The target is an XRE family transcriptional regulator.

Target sequence: MFLRSDVFHRLLHNKQMTLLDFMKEAHCSPLTLVKALSGKDVVQSSTRFRWAQALGCSVMDIFVTRWK

Starting nanobody, numbered sequentially along the chain: EVQLVESGGGLVQAGDSLRLSCTASGRLSSSRLEAWFRQAPGKEREFVSVIVFRTGTTDYADSVRGRFSISADSAKNTVYLQMNSLKPEDTAVYYCAVFQSLPSSTNLERSKFTHWGQGTQVTVSS

The two are predicted to dock like this:
């Protein structure tokens, strides 16, 4: 699934989180983060779940399946 | 407004080295991530390397690991990509990128979290 970047950044802003704060809370690597932000597929469901938990939202709030 | 200026691209032979530079200006977080991406003709833009500006933590695509090295000069707001043992398959336009979250005093829709440079061409002849 692909990151909804507009929603992701809005949630970060509302929680006053930097990208460093997010990586710590979600236990994600810089590589995983920049690939998602560049529009690459976030394939692992465990990654999508950890990101949603870190932002206090559901997976479907910040991720979408894109039409090919 | 963030501006990124890449330099250091060129035409080289296989086995040569090049160093790319990316100088950032504007409203920059010390917590930002800076990355290099590349795009070869007819291909999608591909991740190359990332550095966490404040901590110096780095990572690389598998295709460049051991050959490329990313570094930062915080005094100059400049990130470097040292490219060693260049191969013809490294031929691409190389883009510098900044990823950050900044407070906005006016409008979240106008807060840009991702910024791209103009690109610099690297051509590796066999």
């Amino acid at each position: 699934m692909f990151l909804r970047s507009d929603v992701f950044h809005r949630l970060l802003h509302n929680k006053q989180m930097t990208l460093l704060d997010f990586m710590k809370e979600a236990h994600c690597s810089p590589l995983t983060l920049v690939k998602a932000l560049s529009g690459k597929d976030v394939v692992q469901s465990s990654t999508r779940f950890r990101w949603a938990q870190a932002l206090g939202c559901s997976v479907m709030d910040i991720f979408v399946t894109r039409w090919k | 407004e963030v501006q990124l200026v890449e330099s250091g691209g060129g035409l080289v032979q296989a086995g040569d080295s090049l160093r790319l530079s990316c100088t950032a200006s504007g409203r920059l977080s010390s917590s930002r991530l800076e990355a290099w991406f590349r795009q070869a003709p007819g291909k999608e833009r591909e991740f190359v390397s990332v550095i966490v500006f404040r901590t110096g933590t780095t990572d690389y695509a598998d295709s460049v690991r051991g050959r490329f090295s990313i570094s930062a000069d915080s005094a100059k707001n400049t990130v470097y990509l040292q490219m060693n043992s260049l191969k013809p398959e490294d031929t691409a336009v190389y883009y510098c990128a900044v990823f950050q979250s900044l407070p906005s005093s006016t409008n979240l829709e106008r807060s840009k979290f991702t910024h791209w440079g103009q690109g610099t061409q690297v051509t590796v002849s066999s």

All structures and binding effects here are model predictions, and experiments might show otherwise.

Q: The binder's S31, in CDR1, rests against target T18 and L20, and its S101, in CDR3, hydrogen-bonds to the target's M17 backbone. What do S31->V and S101->A do?

A: Computed binding is about level, so the starting design stays. V31 keeps the same neighbours, and A101 trades the hydrogen bond for contact with target L19. That bond appears dispensable.

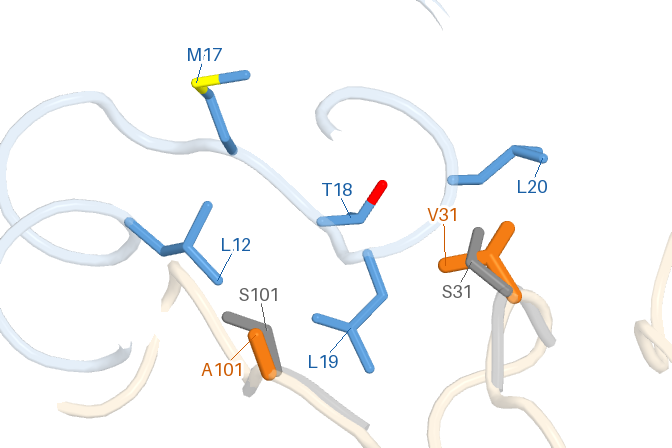
S31->V and S101->A near target M17, T18, L19 and L20, with old side chains gray, new ones orange and target residues blue. In every panel, a dashed line is a polar contact in that particular model; the text follows the consensus of the predictions, so the two can differ.

Q: Binder R54, in CDR2, lies against target L20, while T114, in CDR3, grazes target L37. How does a mutant with R54->K and T114->L fare?

A: It scores above the start and becomes the best design so far, carrying both mutations forward. K54 still meets L20, L114 brushes L37 and S38, and binder F99 gains contact with S38. These small shifts do not clearly explain the gain.

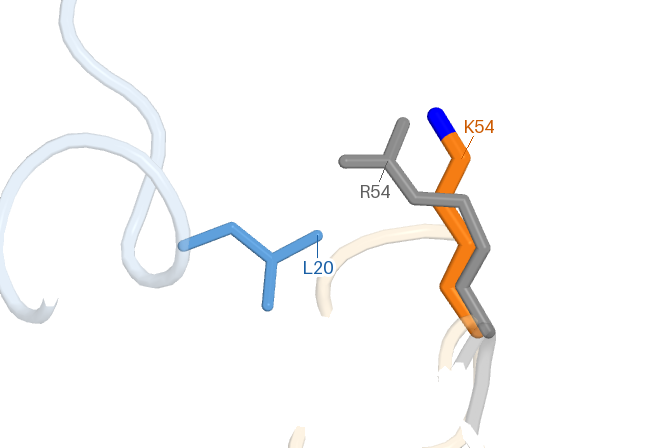
R54->K beside target L20.

Q: Binder L33, in CDR1, nestles among target L19, M23, P30, V34 and the target's own L33, and binder K54 touches L20. What follows from L33->A and K54->G?

A: The modelled interface deteriorates sharply. A33 only skims V34, and G54 has no lasting contact. Alanine is probably too short to cover this hydrophobic patch, though the loss at 54 may contribute.

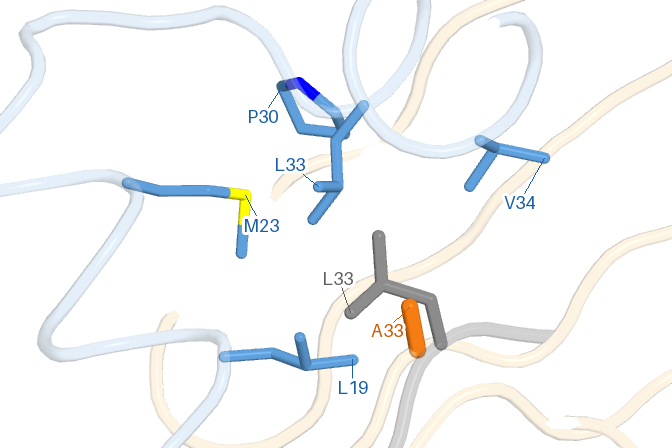
Binder L33->A with target L19, M23, P30, L33 and V34.

Q: Binder F53, in CDR2, has no steady partner, and P103, in CDR3, lightly touches target H13. What about F53->W with P103->L?

A: The pair is predicted to strengthen binding, and both mutations join the best design so far. L103 lies along target Q16, M17 and T18, and its backbone hydrogen-bonds to H13 and Q16. Binder S101 now bonds to the target's L19 backbone, and W116 reaches S38. A better-seated CDR3 may be the reason, although W53, still without a partner, could help indirectly.

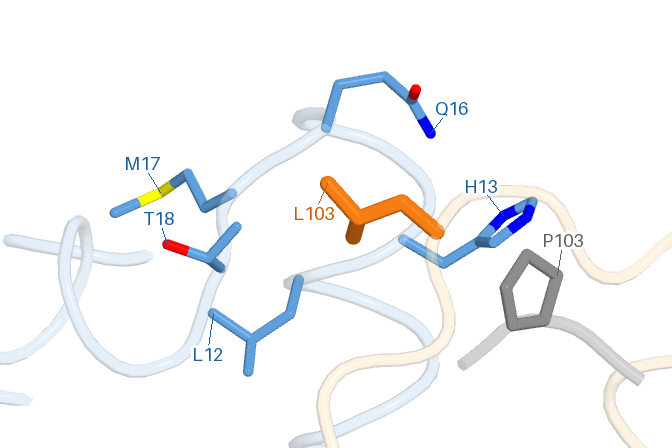
P103->L near target H13, Q16, M17 and T18, with the old binder laid onto the new pose.

Q: Binder L33 covers target L19, M23, P30 and V34, and F113, in CDR3, leans on target H9. What happens with L33->S and F113->L?

A: This mutant scores far below the best design so far, and the model cannot place it reliably on the target. With no contacts to read, a plausible guess is that small, polar serine suits the hydrophobic patch poorly.

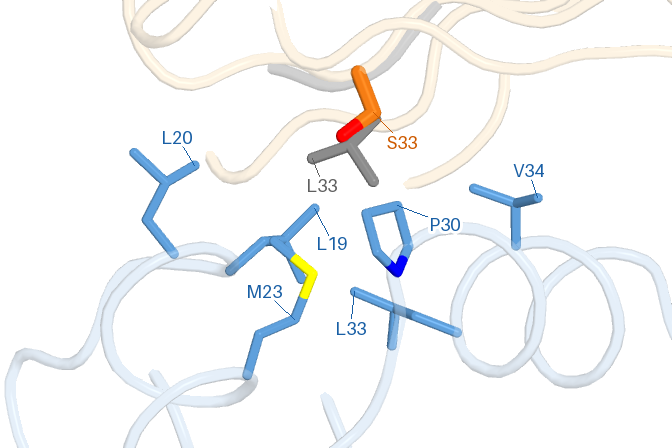
Binder L33->S near target L19, M23, P30 and V34, with the mutant laid onto the earlier design's pose.

Q: Binder S101 touches target T18 and bonds to the L19 backbone, while the backbone of binder S105 bonds to target H13. Where do S101->K and S105->A lead?

A: Computed binding goes down. K101 stretches across target H9, L12, H13 and L19 and bonds to H13, but A105 loses its hold and binder L108 leaves target R10. The long lysine may displace its CDR3 neighbours, so fresh contacts need not bring a net gain.

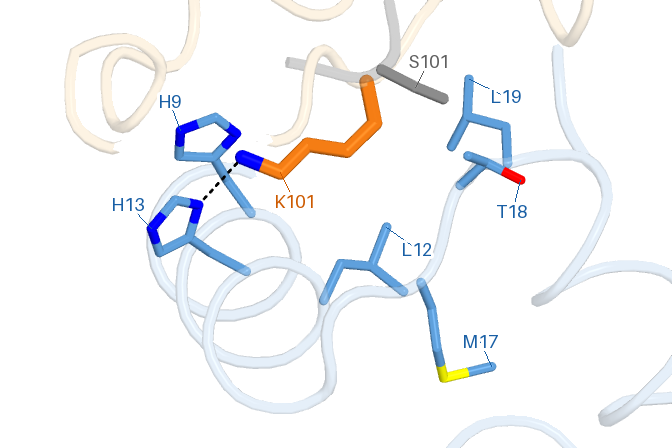
S101->K among target H9, L12, H13, T18 and L19.

Q: In CDR3, binder L108 sits against target R10 and H13, and L114 brushes L37 and S38. How do L108->H and L114->I compare?

A: The mutant is inferior by the score. I114 settles against L37, but H108 makes no stable contact, and binder S101 loses T18 and its bond to L19. Leucine at 108 may help hold the loop against the target's helix.

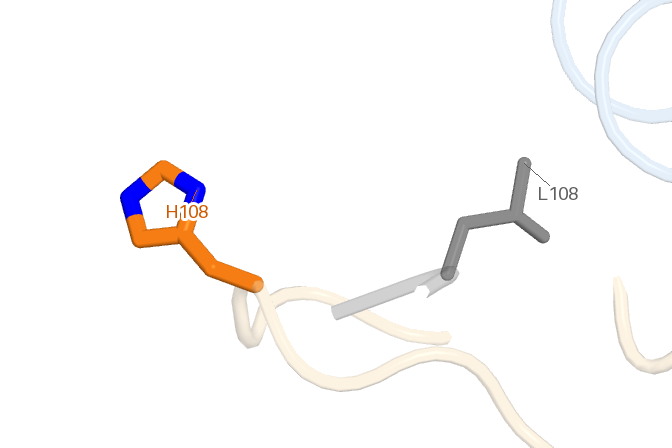
L108->H, with the old binder laid onto the new pose.

Q: Binder L103 lies along target Q16, M17 and T18, with backbone bonds to H13 and Q16, and F113 meets H9. What comes of L103->P and F113->L?

A: The score hardly moves, and the best design so far is retained. P103 keeps the same packing and the Q16 bond, while L113 touches target F8 and H9. So leucine at 103 may not by itself explain the earlier gain, and L33->S looks the likelier cause of the earlier unreliable pose.

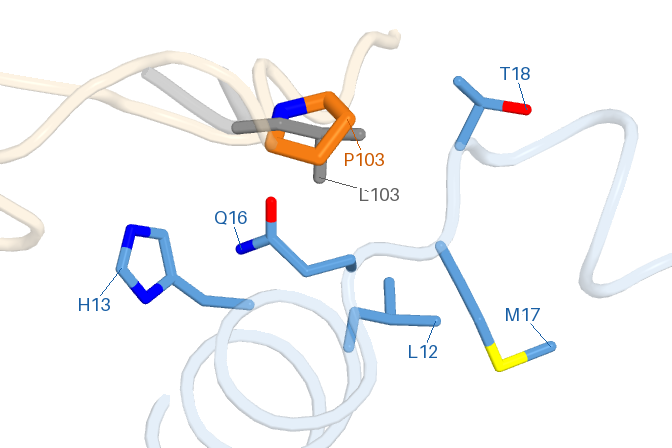
L103->P beside target H13, Q16, M17 and T18.

Q: Binder S31 touches target T18, and binder F113 touches H9. What is the effect of S31->G with F113->I?

A: Predicted binding is essentially unchanged. G31 only grazes target L19 and L20, whereas I113 reaches F8, H9 and L37. Position 113 seems to accept several hydrophobic side chains, aromatic or not.

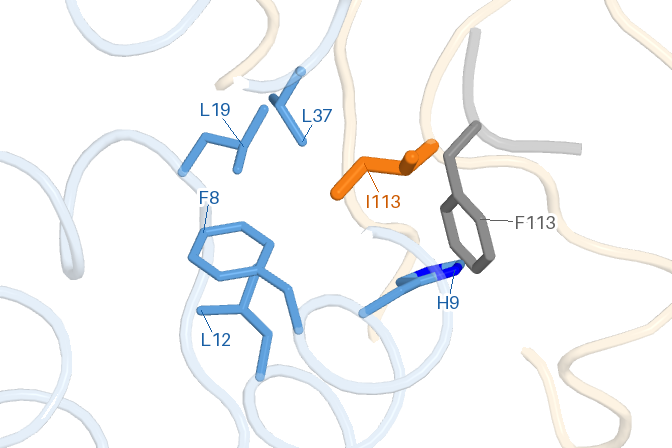
F113->I with target F8, H9 and L37.

Q: Binder K54 rests on target L20, and L103 follows the target's Q16 to T18 loop. What do K54->I and L103->R bring?

A: They are predicted to weaken binding. R103 forms a salt bridge with target D21 but loses M17 and the H13 bond, and I54 scarcely reaches L20. A salt bridge that is probably exposed to water may not repay the lost packing.

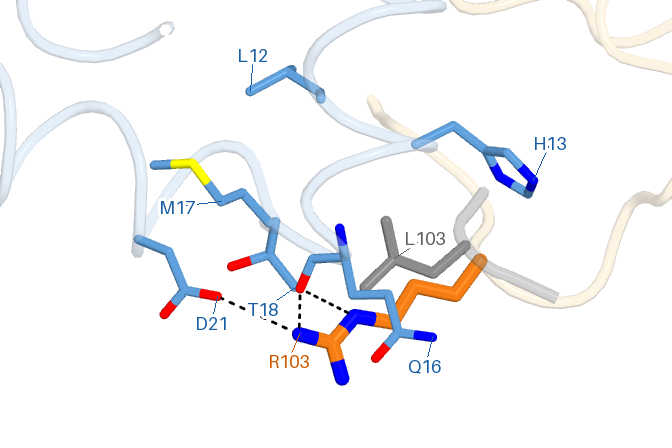
L103->R near target Q16, M17, T18 and D21.

Q: Binder V52, in CDR2, contacts target L20 and P30, and F99, in CDR3, presses on V34 and L37. What if the mutations are V52->Y and F99->Y?

A: Computed binding goes down steeply. Y52 bonds to the L20 backbone and touches M23, which binder L33 loses, while Y99 shifts from V34 to L19. The bulkier residues may crowd the hydrophobic centre, and either could be responsible.

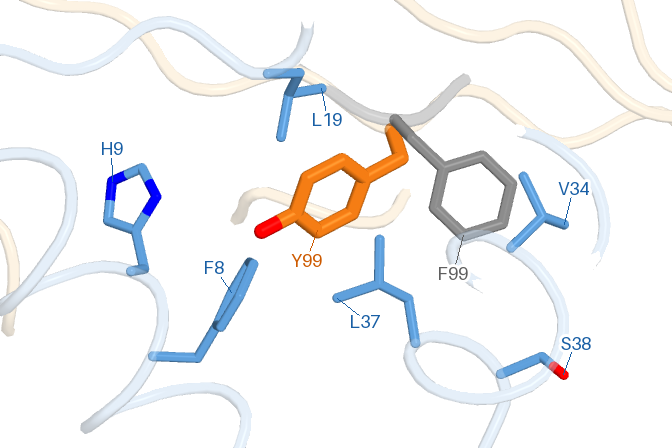
F99->Y with target L19, V34 and L37.

Q: Binder F99 covers target V34 and L37, with L114 at the fringe of L37 and S38. How does the design take F99->S and L114->H?

A: The result is far inferior by the score. S99 makes only glancing contacts and H114 none that last, and the framework residues R45 and F47 lose target K40 and K35. Removing the ring probably leaves a gap that unsettles the wider interface.

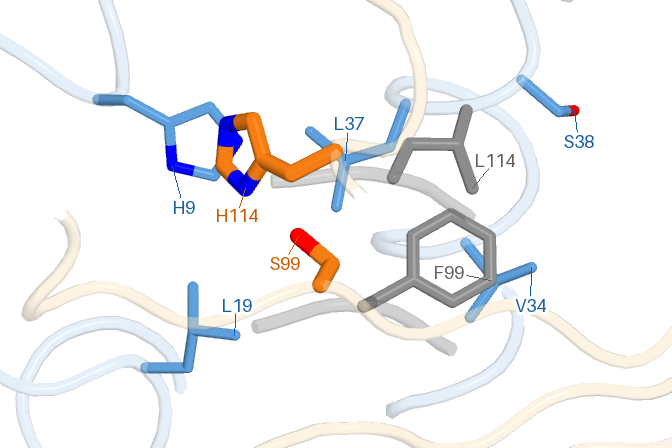
F99->S and L114->H near target V34, L37 and S38.

Q: Binder S31 meets target T18, while E109, in CDR3, has no regular partner. What do S31->G and E109->S change?

A: The modelled interface holds about steady, and neither mutation is kept. G31 skims target L19, and S109 stays unengaged. Neither original side chain appears to contribute much.

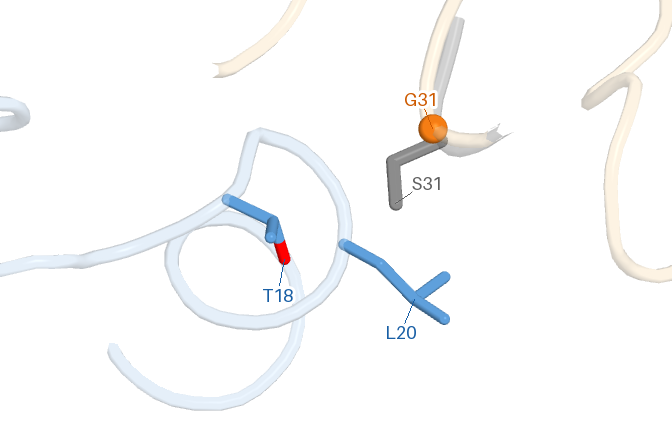
S31->G near target T18 and L20.

Q: Binder S101 touches target T18 and bonds to L19, and L103 sits along Q16, M17 and T18. What is the outcome of S101->R with L103->Y?

A: The mutant scores below the best design so far. R101 contacts target L12 and bonds to the M17 backbone, while Y103 touches only H13. Large side chains may keep this stretch of CDR3 from lying close to the target's loop.

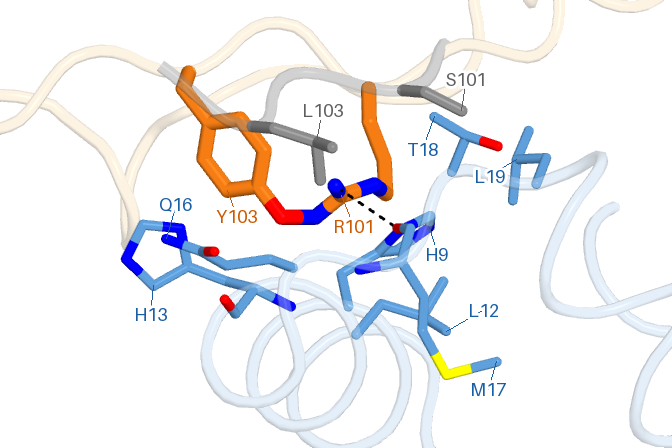
S101->R and L103->Y around target L12, H13, Q16, M17 and T18.

Q: Binder F99 lies on target V34 and L37, and L103 on Q16, M17 and T18. What happens under F99->V and L103->S?

A: These mutations are predicted to weaken binding greatly. V99 keeps V34 but loses L37, and S103 merely brushes H13. Both sites give up nonpolar surface, and hydrophobic character alone may be insufficient at 99 without the ring's reach.

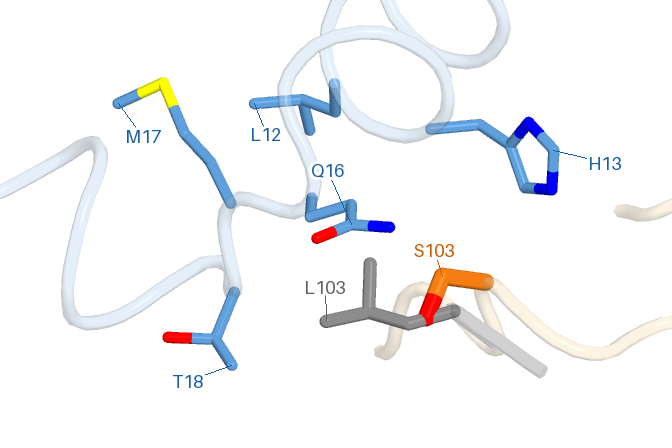
L103->S near target H13, Q16, M17 and T18.

Q: Binder L33 fills the space by target L19, M23, P30 and V34, and L103 lines the loop at Q16 to T18. What of L33->S with L103->H?

A: Computed binding falls a long way, and no dependable pose emerges. The histidine's share is unknown, but every mutant that shrinks binder L33 has scored far lower, which suggests that this leucine is an anchor.

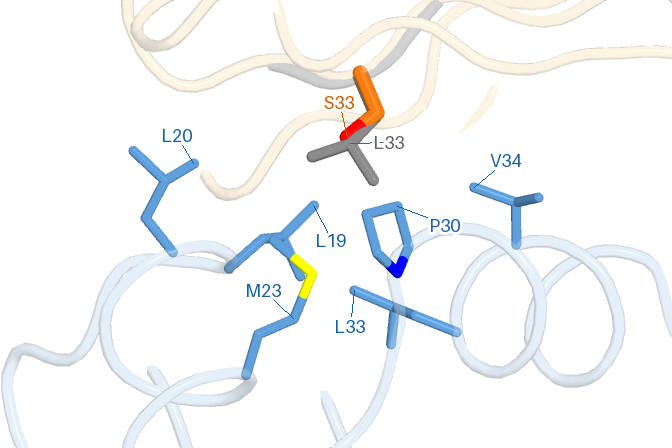
Binder L33->S by target L19, M23, P30 and V34, with the mutant overlaid on the earlier design's pose.

Q: Binder S31 touches target T18, and D59, in CDR2, touches target L31. How do S31->Y and D59->P turn out?

A: The modelled interface deteriorates. Y31 adds target L20 and P59 adds P30, yet binder S101 loses T18 and its L19 bond, and W116 leaves S38. Proline may strain the CDR2 strand, or tyrosine may be too large for a site that tolerates glycine and valine.

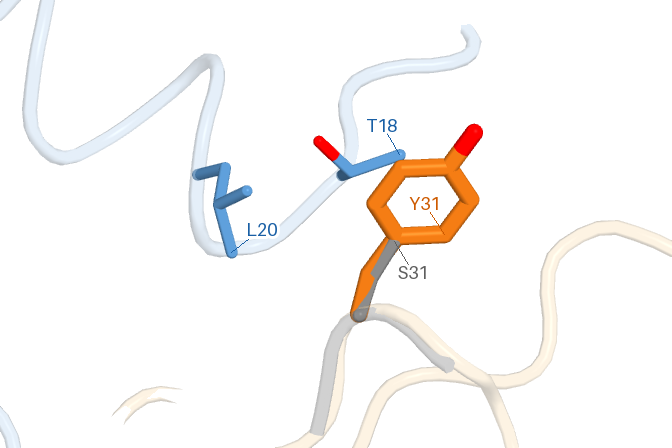
S31->Y beside target T18 and L20.

Q: In CDR2, binder V50 sits against target P30 and V34, and K54 against L20. What results from V50->L and K54->L?

A: By the score, this mutant is inferior. L50 adds target L31 and L54 keeps L20, but binder R45 loses its backbone bond to K40 and F47 leaves K35. The extra bulk at 50 may nudge the framework away.

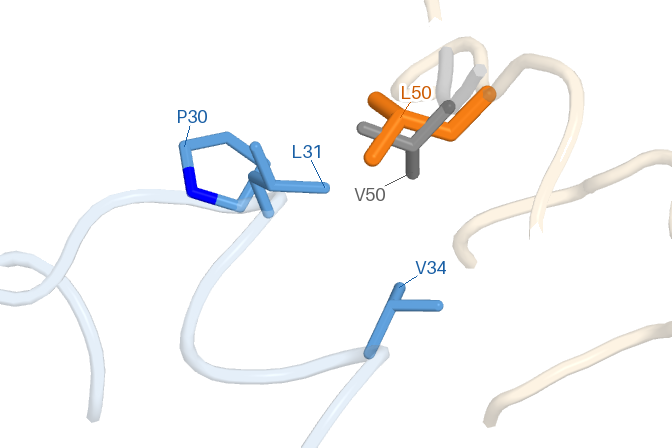
V50->L with target P30, L31 and V34.

Q: Binder F99 contacts target V34 and L37, and E109 has no steady contact. What do F99->Y and E109->Q do?

A: The mutant scores far below the best design so far. Y99 keeps both contacts and hydrogen-bonds to target S38, but binder R45 and F47 again lose K40 and K35. Q109 remains unengaged, and serine was tolerated there, so tyrosine is the likelier cause. Fitting its hydroxyl into this nonpolar site may cost more than the new bond returns.

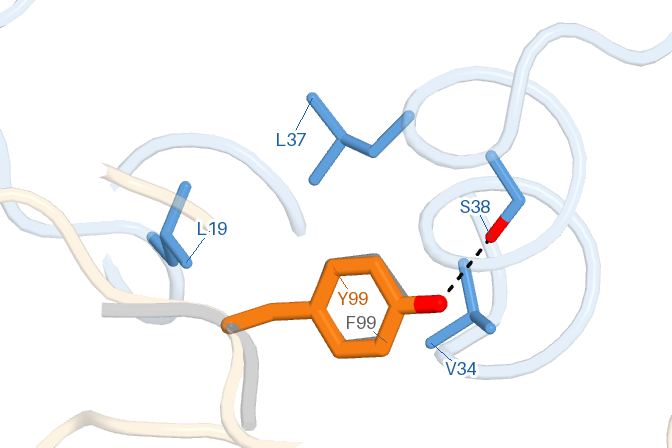
F99->Y with target V34, L37 and S38.

The best design overall carries F53->W, R54->K, P103->L and T114->L, and it scores far above the start, with a confidently modelled interface.

Final sequence: EVQLVESGGGLVQAGDSLRLSCTASGRLSSSRLEAWFRQAPGKEREFVSVIVWKTGTTDYADSVRGRFSISADSAKNTVYLQMNSLKPEDTAVYYCAVFQSLLSSTNLERSKFLHWGQGTQVTVSS

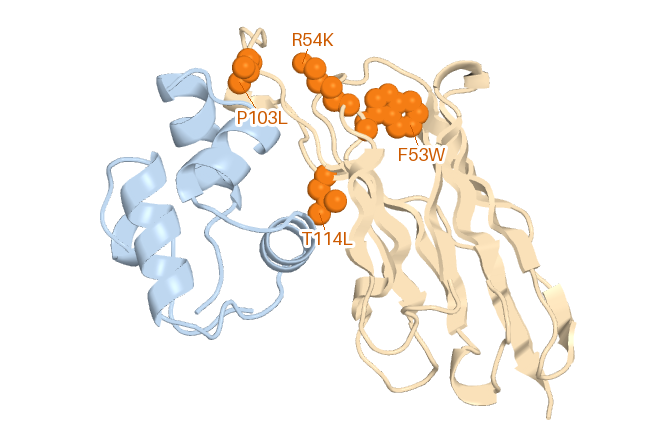
The final complex, with the target pale blue, the binder pale orange and side chains that differ from the start as orange spheres.

The predictions favor a binder that closely covers the hydrophobic surface formed by target L19, M23, P30, V34 and L37. Leucine at binder position 33 and phenylalanine at 99 appear to carry the interface, although they were only ever mutated alongside other positions. Binder V50, V52 and K54 border this centre, while framework F37, F47, E44 and R45 hold the target from L31 to K40, including a salt bridge between E44 and K40.

In CDR3, the predictions favor a small residue at 101, leucine or proline at 103 to follow the target's Q16 to T18 loop, leucine at 108 against target R10 and H13, and a hydrophobic side chain at 113 by target H9. Binder positions 31 and 109 tolerate small substitutions. The changes to avoid are shrinking 33 or 99, adding a hydroxyl at 99, enlarging 50 or 52, and placing long charged side chains at 101 or 103, even when they offer a new hydrogen bond or salt bridge.